Engineer: The target is a bacterial Fis family transcriptional regulator.

Target sequence: MNNDLTDQVMTKEELLERAKTLATPIDFENLIADGILKKKGAGYVILDMNRLPEHAKSQIIGCSEGTVKFSKSTKSAQKLVDKLSK

Starting antibody Fv: VH: QVQLPESGPRLVKPSETLSLTCSVSGESPLFSSIYWTWIRQHPGKGLEWIGNIINFWKTYYSPSLKTRLTISIDTSKNQFYLRLNSATAADTAVYYCARIQLYVDIDEITLHKKAVWGQGTTVTVSS VL: DIVMTQSPLSLPVTPGEPASISCRSSQSLLYSNGNSFLDWYLQKPGQSPQLLIYLASNRASGVPDRFSGSGSGTYFTLKISRVEAEDVGVYYCMQNLRSLFTFGQGTKVEIK

Co-folded model of the target and the binder:
Amino acid sequence: MNNDLTDQVMTKEELLERAKTLATPIDFENLIADGILKKKGAGYVILDMNRLPEHAKSQIIGCSEGTVKFSKSTKSAQKLVDKLSK
Amino acid sequence: QVQLPESGPRLVKPSETLSLTCSVSGESPLFSSIYWTWIRQHPGKGLEWIGNIINFWKTYYSPSLKTRLTISIDTSKNQFYLRLNSATAADTAVYYCARIQLYVDIDEITLHKKAVWGQGTTVTVSS
Amino acid sequence: DIVMTQSPLSLPVTPGEPASISCRSSQSLLYSNGNSFLDWYLQKPGQSPQLLIYLASNRASGVPDRFSGSGSGTYFTLKISRVEAEDVGVYYCMQNLRSLFTFGQGTKVEIK
Repeated sequence: MNNDLTDQVMTKEELLERAKTLATPIDFENLIADGILKKKGAGYVILDMNRLPEHAKSQIIGCSEGTVKFSKSTKSAQKLVDKLSK
Repeated sequence: QVQLPESGPRLVKPSETLSLTCSVSGESPLFSSIYWTWIRQHPGKGLEWIGNIINFWKTYYSPSLKTRLTISIDTSKNQFYLRLNSATAADTAVYYCARIQLYVDIDEITLHKKAVWGQGTTVTVSS
Repeated sequence: DIVMTQSPLSLPVTPGEPASISCRSSQSLLYSNGNSFLDWYLQKPGQSPQLLIYLASNRASGVPDRFSGSGSGTYFTLKISRVEAEDVGVYYCMQNLRSLFTFGQGTKVEIK
């Protein structure tokens, strides 16, 4: 809002939590049904940023002309979750 | 790589919109935060932060410019934009874009930073 | 907003001698993981700024080891152990703990 904290140094625990967030699948059907997202072409319009889950925000990889695209790299993130959990 | 808007002085008339484009490229590592940043420098003065867009969506603007300022990025075009409405002579400056990247070395659990700045483009707001 | 104050604002130096620049923030830049979010930049004459030091004490890639940063919380120092002619320019500290980044006023370093 005003002057939020920037990103922080991550401990192993914080890294693991971020990896879990990036590995968490986005439930597009429910987000659309709840009026949070709207599909537009190959991307989505965010209708309500405040209700968009944090894991979905973390997976935004680009934007163009009012639409956003989400990461398809959840498997890569899951490999890191597995590595950091040992 | 980050590239500045086109070279050479840029003339903008008062009350018009100052618009700059920065060409951006490079990968976004899984555990990084990328700050797409605009900075300006008035003649003979120090650096002034204008705004950030973080990780493609989260924008922060200098309070003194917030009402006139838009920063955006289009990853399909590899372009990062600055728009400053209602320009006045006080907006005359050299404008820089920068890509500031904060990332984690997973093996050492240490934080690293890289910063790449464009070469700057001079904008003059004058009749 | 976090105000960054540099001292001195002008620093004439003799090549081969050490130099020291201080930076003070109006609020602590220390995060709970022990890092202070303070960077140092150098703008050489006619050039864009370049990152020298990040997180108070880490040298950026390619920066000579005669540059060192220290400090934590609200008070920070940049030191040049042996000034060279190529070190002239304006040095800026910048806080990036908070998303509304702020720069110090700059310290102009020039040869006596």

Analyst: All structures and outcomes here are computed predictions rather than measurements, so real binding may differ.

Engineer: Numbering sequentially along each chain, with HC for heavy and LC for light, what do HC Tyr60 to His and LC Asn33 to Lys do?

Analyst: The pair is predicted to be neutral, so the starting design remains the baseline. HC Tyr60's hydrogen bond to target Asp4 disappears, as does LC Asn33's faint contact with target Met10. Neither replacement finds a lasting partner, which suggests those contacts contribute little.

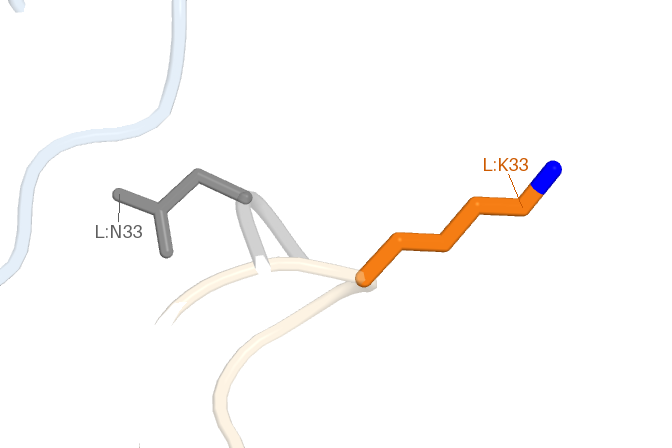
LC Asn33 to Lys, with no target residue near enough to draw; close-ups show old side chains in gray, new ones in orange and target residues in blue. The close-ups each come from a single predicted structure, whose polar contacts are dashed; only those that persist from model to model count as bonds in the text.

Engineer: What about HC Tyr35 to Gly with HC Lys58 to His?

Analyst: That variant is predicted to bind far worse. In the baseline, the tyrosine hydrogen-bonds to the backbone of target Asp7 and the lysine forms a salt bridge with target Asp4. Glycine and a mostly uncharged histidine probably cannot replace them, though no reliable pose emerges.

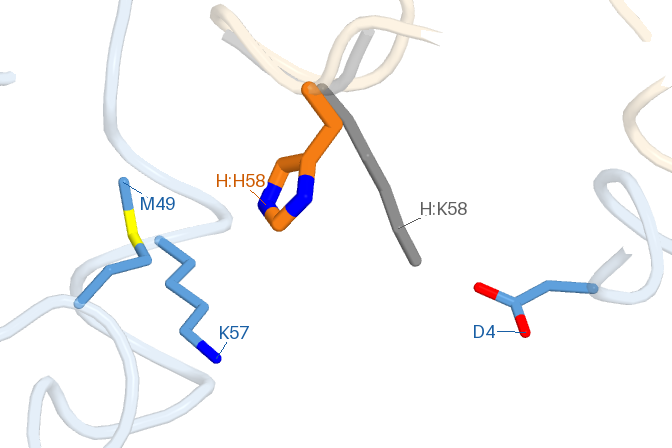
HC Lys58 to His, overlaid on the baseline pose near target Asp4, Met49 and Lys57.

Engineer: And LC Phe37 to Ser with LC Arg98 to Gln?

Analyst: This is a predicted gain and becomes the baseline. In CDR-L1, serine hydrogen-bonds to target Gln8, where phenylalanine packed. In CDR-L3, glutamine gives up arginine's packing against target Asn3 and Leu5. The binder shifts, and framework HC Thr75 gains a hydrogen bond to the backbone of target Cys63. That repositioning may help, but neither change is isolated.

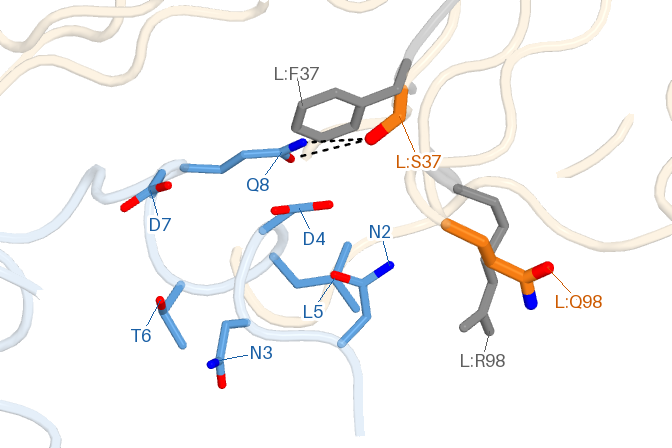
LC Arg98 to Gln and LC Phe37 to Ser beside target Asn2 through Gln8.

Engineer: How does HC Tyr35 to Arg fare alone?

Analyst: It is predicted to be strongly deleterious, with no dependable pose. This CDR-H1 tyrosine only grazes target Asp4 in the current baseline, so its contacts don't explain the loss. Its ring may support the neighboring loops.

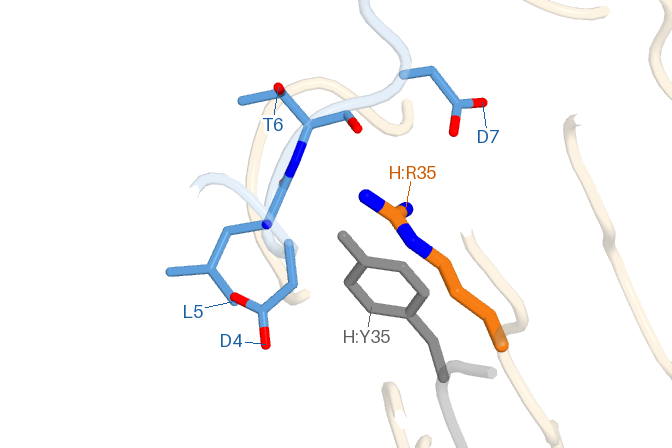
HC Tyr35 to Arg beside target Asp4 through Asp7.

Engineer: What happens with HC Phe56 to Tyr and LC Asn33 to Gly?

Analyst: The modelled interaction gets weaker. HC Phe56, in CDR-H2, lies against target strand residues Ile60, Ile61 and Gly62. Tyrosine adds a hydrogen bond to the backbone of target Cys63 but leaves Ile61, while LC position 33 stays marginal. The pose shifts and HC Trp57 loses target Ile60, so the new bond may not repay the lost packing.

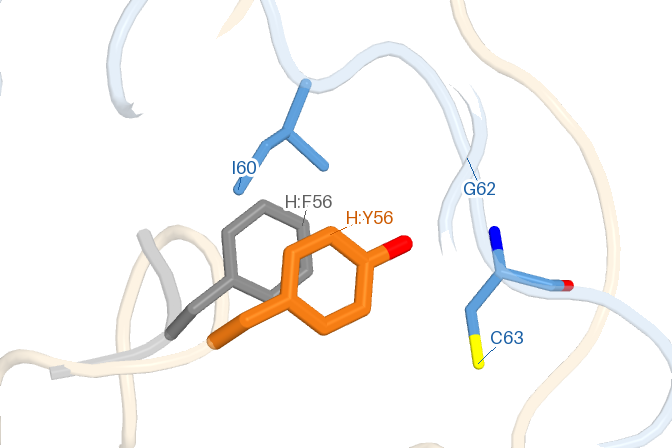
HC Phe56 to Tyr with target Ile60, Gly62 and Cys63.

Engineer: What does HC Phe31 to Met do?

Analyst: It is predicted to boost binding and is carried forward. In CDR-H1, phenylalanine contacts target Ala19, Leu22, Ala77 and Leu80. Methionine keeps Leu80 and reaches Leu15 and Arg18 instead of the others, while HC Ile106 gains target Leu84. A flexible hydrophobic chain seems to fit between these helices better than a rigid ring.

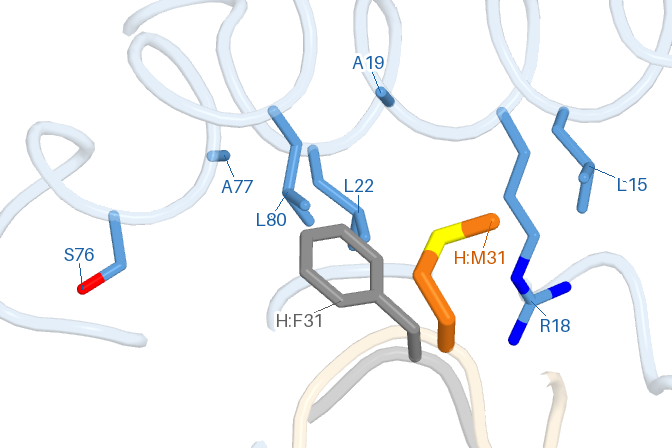
HC Phe31 to Met among target Leu15, Arg18, Ala19, Leu22 and Leu80.

Engineer: And HC Met31 to Gln with HC Lys58 to Leu?

Analyst: The predicted loss is large. Glutamine resembles methionine in size but is polar, and keeps none of its packing against the helices. Leucine gives up the salt bridge to target Asp4 and only brushes Asn3. Either change could be responsible.

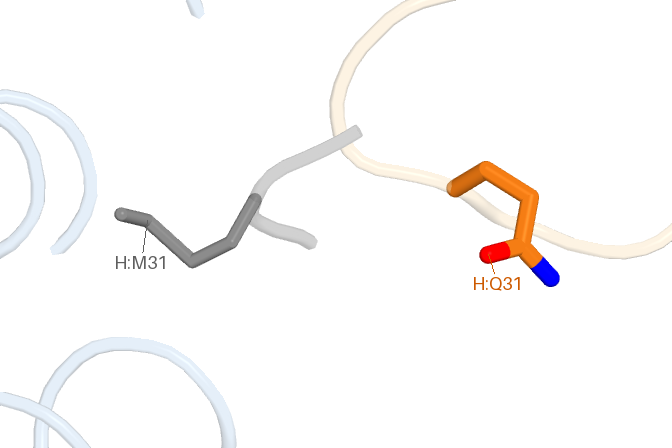
HC Met31 to Gln, with no target residue near enough to draw.

Engineer: How about HC Leu111 to Lys and LC Asn33 to Gly?

Analyst: They are predicted to diminish binding sharply, leaving the pose uncertain. In the baseline, this CDR-H3 leucine rests against target Asp7 and Gln8, and the asparagine hydrogen-bonds to the backbone of target Val9. Partly burying a charge may be costly, and glycine has no side chain to offer a bond.

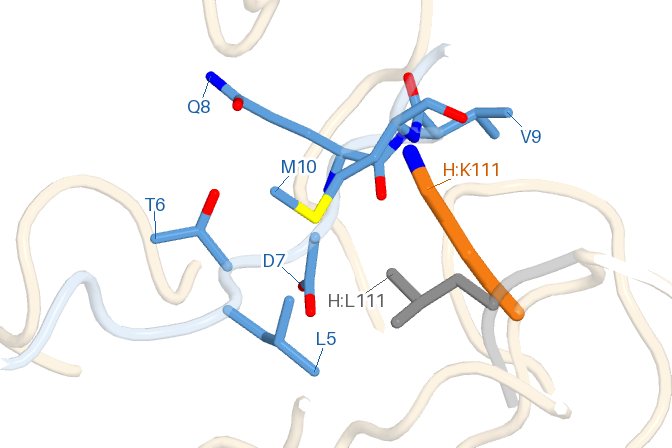
HC Leu111 to Lys, overlaid on the baseline pose beside target Leu5 through Met10.

Engineer: What about HC Leu111 to Trp and LC Asn35 to Ile?

Analyst: The modelled interaction gets stronger, making this the baseline. Tryptophan trades leucine's contacts for target Val9, Met10 and Leu15, and hydrogen-bonds to the Met10 backbone. LC position 35 still contacts target Val9, now with a nonpolar side chain. As the pose shifts, HC Tyr35, Ile54 and Lys58 engage target Asp7. Better hydrophobic burial is a plausible reason, and both changes could contribute.

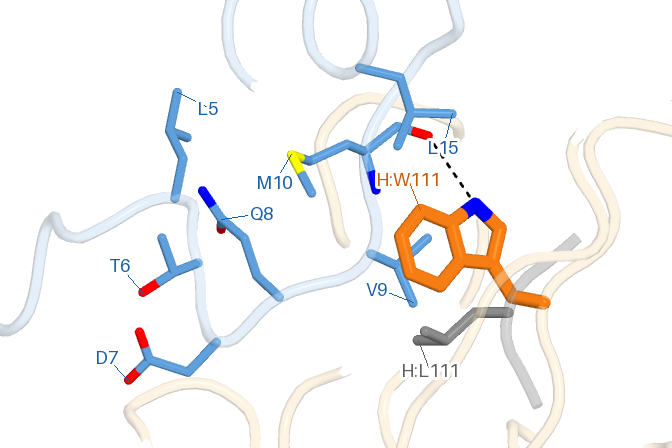
HC Leu111 to Trp with target Leu5 through Met10 and Leu15.

Engineer: What comes of HC Leu30 to Ile with HC Trp111 to Glu?

Analyst: Predicted binding is far worse, and no trustworthy pose remains. The baseline leucine nestles against target Leu22, Ser76, Ala77 and Leu80, where isoleucine's different branching may fit poorly. Glutamate would put a charge where tryptophan covers hydrophobic side chains.

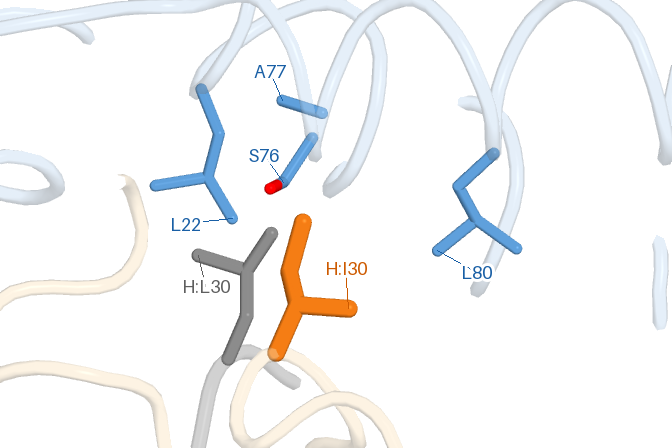
HC Leu30 to Ile with target Leu22, Ser76, Ala77 and Leu80.

Engineer: And HC Val104 to Ile with HC Trp111 to Glu?

Analyst: This is also a large predicted loss without a reliable pose. Both original residues contact target Leu15. The recurring glutamate is the likelier cause, since a carboxylate suits that nonpolar patch poorly, although it is not isolated.

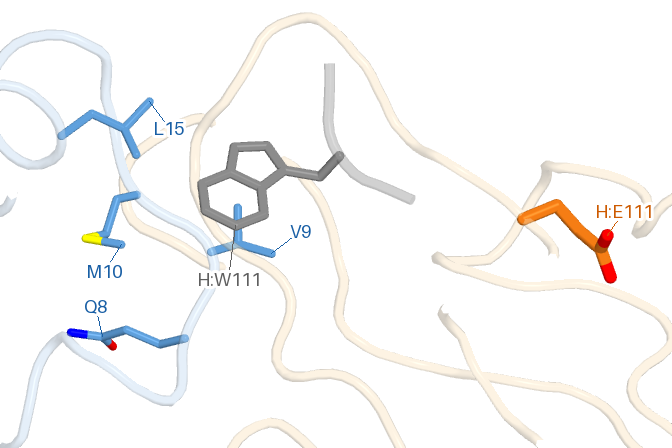
HC Trp111 to Glu, overlaid on the baseline pose near target Gln8, Val9, Met10 and Leu15.

Engineer: How do HC Leu102 to Tyr and LC Ser99 to Arg fare?

Analyst: Together they are predicted to be deleterious. Arginine turns serine's slight contact with target Asp7 into a salt bridge, but HC Tyr35 and Ile54 lose their hold on that residue. Tyrosine at HC position 102 keeps leucine's contact with target Gln8 and loses Val9. The added charge pair apparently cannot offset these losses.

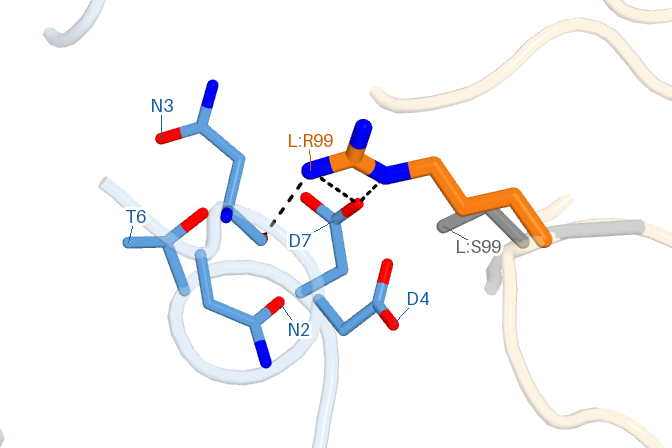
LC Ser99 to Arg near target Asp4, Thr6 and Asp7.

Engineer: What about HC Ile54 to Leu with HC Val104 to Ile?

Analyst: The variant is predicted to bind worse. The two positions keep their respective target partners, Asp7 and Leu15, so direct contacts don't explain it. Elsewhere, HC Ile106 loses target Leu84 and HC Ile109 loses target Leu15, suggesting that small shape differences disturb CDR-H3 packing.

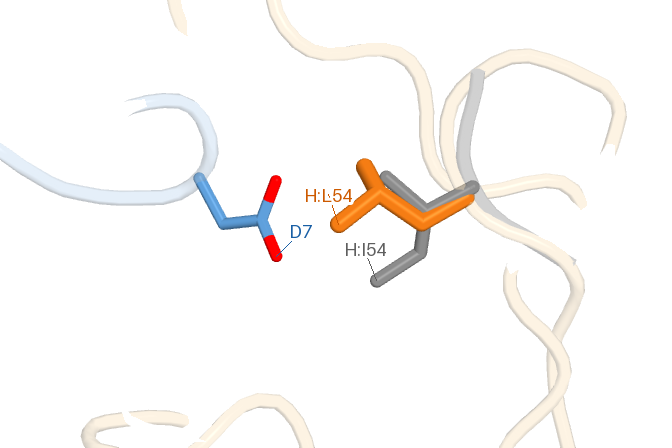
HC Ile54 to Leu beside target Asp7.

Engineer: And HC Tyr35 to Leu with HC Leu102 to Ala?

Analyst: The modelled interaction gets much weaker. Leucine cannot make tyrosine's hydrogen bond to the target Asp7 backbone, and alanine seems too short to maintain packing against target Gln8 and Val9. The binder moves, and HC Lys58 loses its salt bridge to target Asp7.

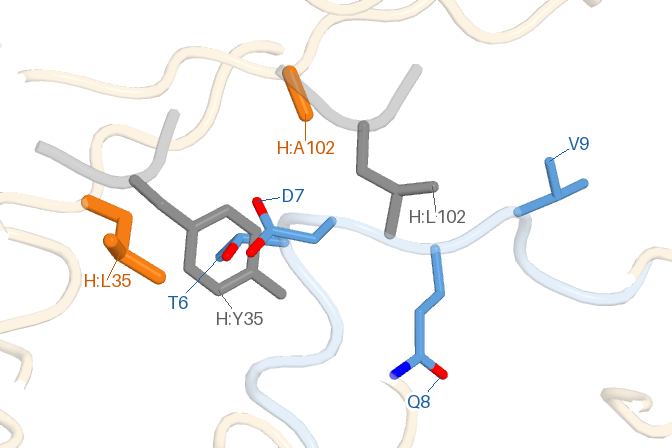
HC Leu102 to Ala and HC Tyr35 to Leu beside target Thr6 through Val9.

Engineer: What happens with HC Ser33 to Gly and HC Trp111 to Glu?

Analyst: They are predicted to diminish binding greatly. Serine's hydrogen bond to the target Thr6 backbone disappears, along with all of tryptophan's contacts. The pose shifts, and HC Leu30 loses much of its packing. This again fits a need for a hydrophobic side chain at HC position 111, though the glycine may also matter.

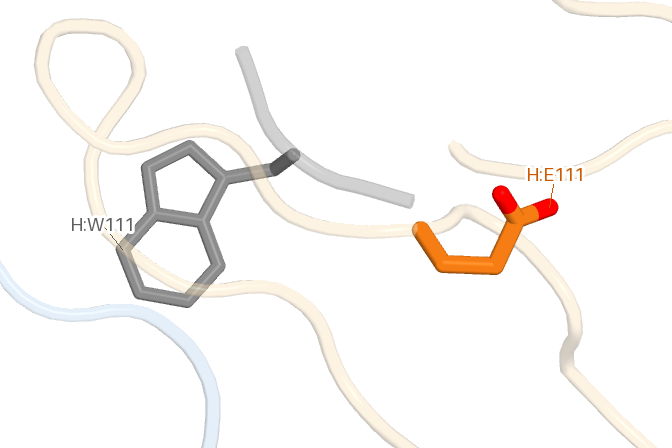
HC Trp111 to Glu, with no target residue near enough to draw.

Engineer: Which design is best overall?

Analyst: It combines HC Phe31 to Met, HC Leu111 to Trp, LC Asn35 to Ile, LC Phe37 to Ser and LC Arg98 to Gln. It is predicted to bind far better than the start, with moderate confidence in the modelled interface.

Final sequence: VH: QVQLPESGPRLVKPSETLSLTCSVSGESPLMSSIYWTWIRQHPGKGLEWIGNIINFWKTYYSPSLKTRLTISIDTSKNQFYLRLNSATAADTAVYYCARIQLYVDIDEITWHKKAVWGQGTTVTVSS VL: DIVMTQSPLSLPVTPGEPASISCRSSQSLLYSNGISSLDWYLQKPGQSPQLLIYLASNRASGVPDRFSGSGSGTYFTLKISRVEAEDVGVYYCMQNLQSLFTFGQGTKVEIK

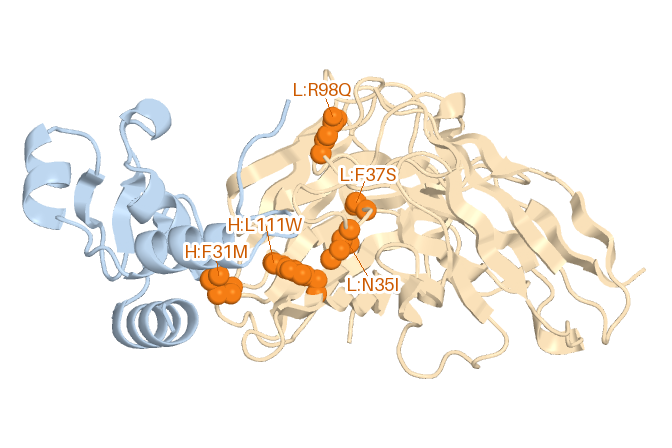
The final complex, with the target in pale blue, the binder in pale orange and side chains that differ from the start as orange spheres.

Engineer: What does this target want from a binder?

Analyst: The predictions favor well-fitted hydrophobic side chains against the target helices around Leu15 and Leu80, supplied by HC Leu30, Met31, Val104, Ile106 and Ile109. The methionine is the only predicted gain traced to a single change. Around target Val9, they favor the large aromatic HC Trp111 alongside nonpolar HC Leu102 and LC Ile35.

Target Asp7 suits a hydrogen-bond donor and a positive charge, here HC Tyr35 and Lys58. The target stretch from Ile60 to Ser64 takes aromatic packing from HC Phe56 and Trp57, plus hydrogen bonds from framework HC Asp74, Thr75 and Ser76.

The predictions argue against replacing HC Tyr35. With less certainty, because the changes come in pairs, they also disfavor a charge at HC position 111, a polar residue at HC position 31, removing HC Lys58, and adding a hydrogen bond or salt bridge at the expense of existing packing.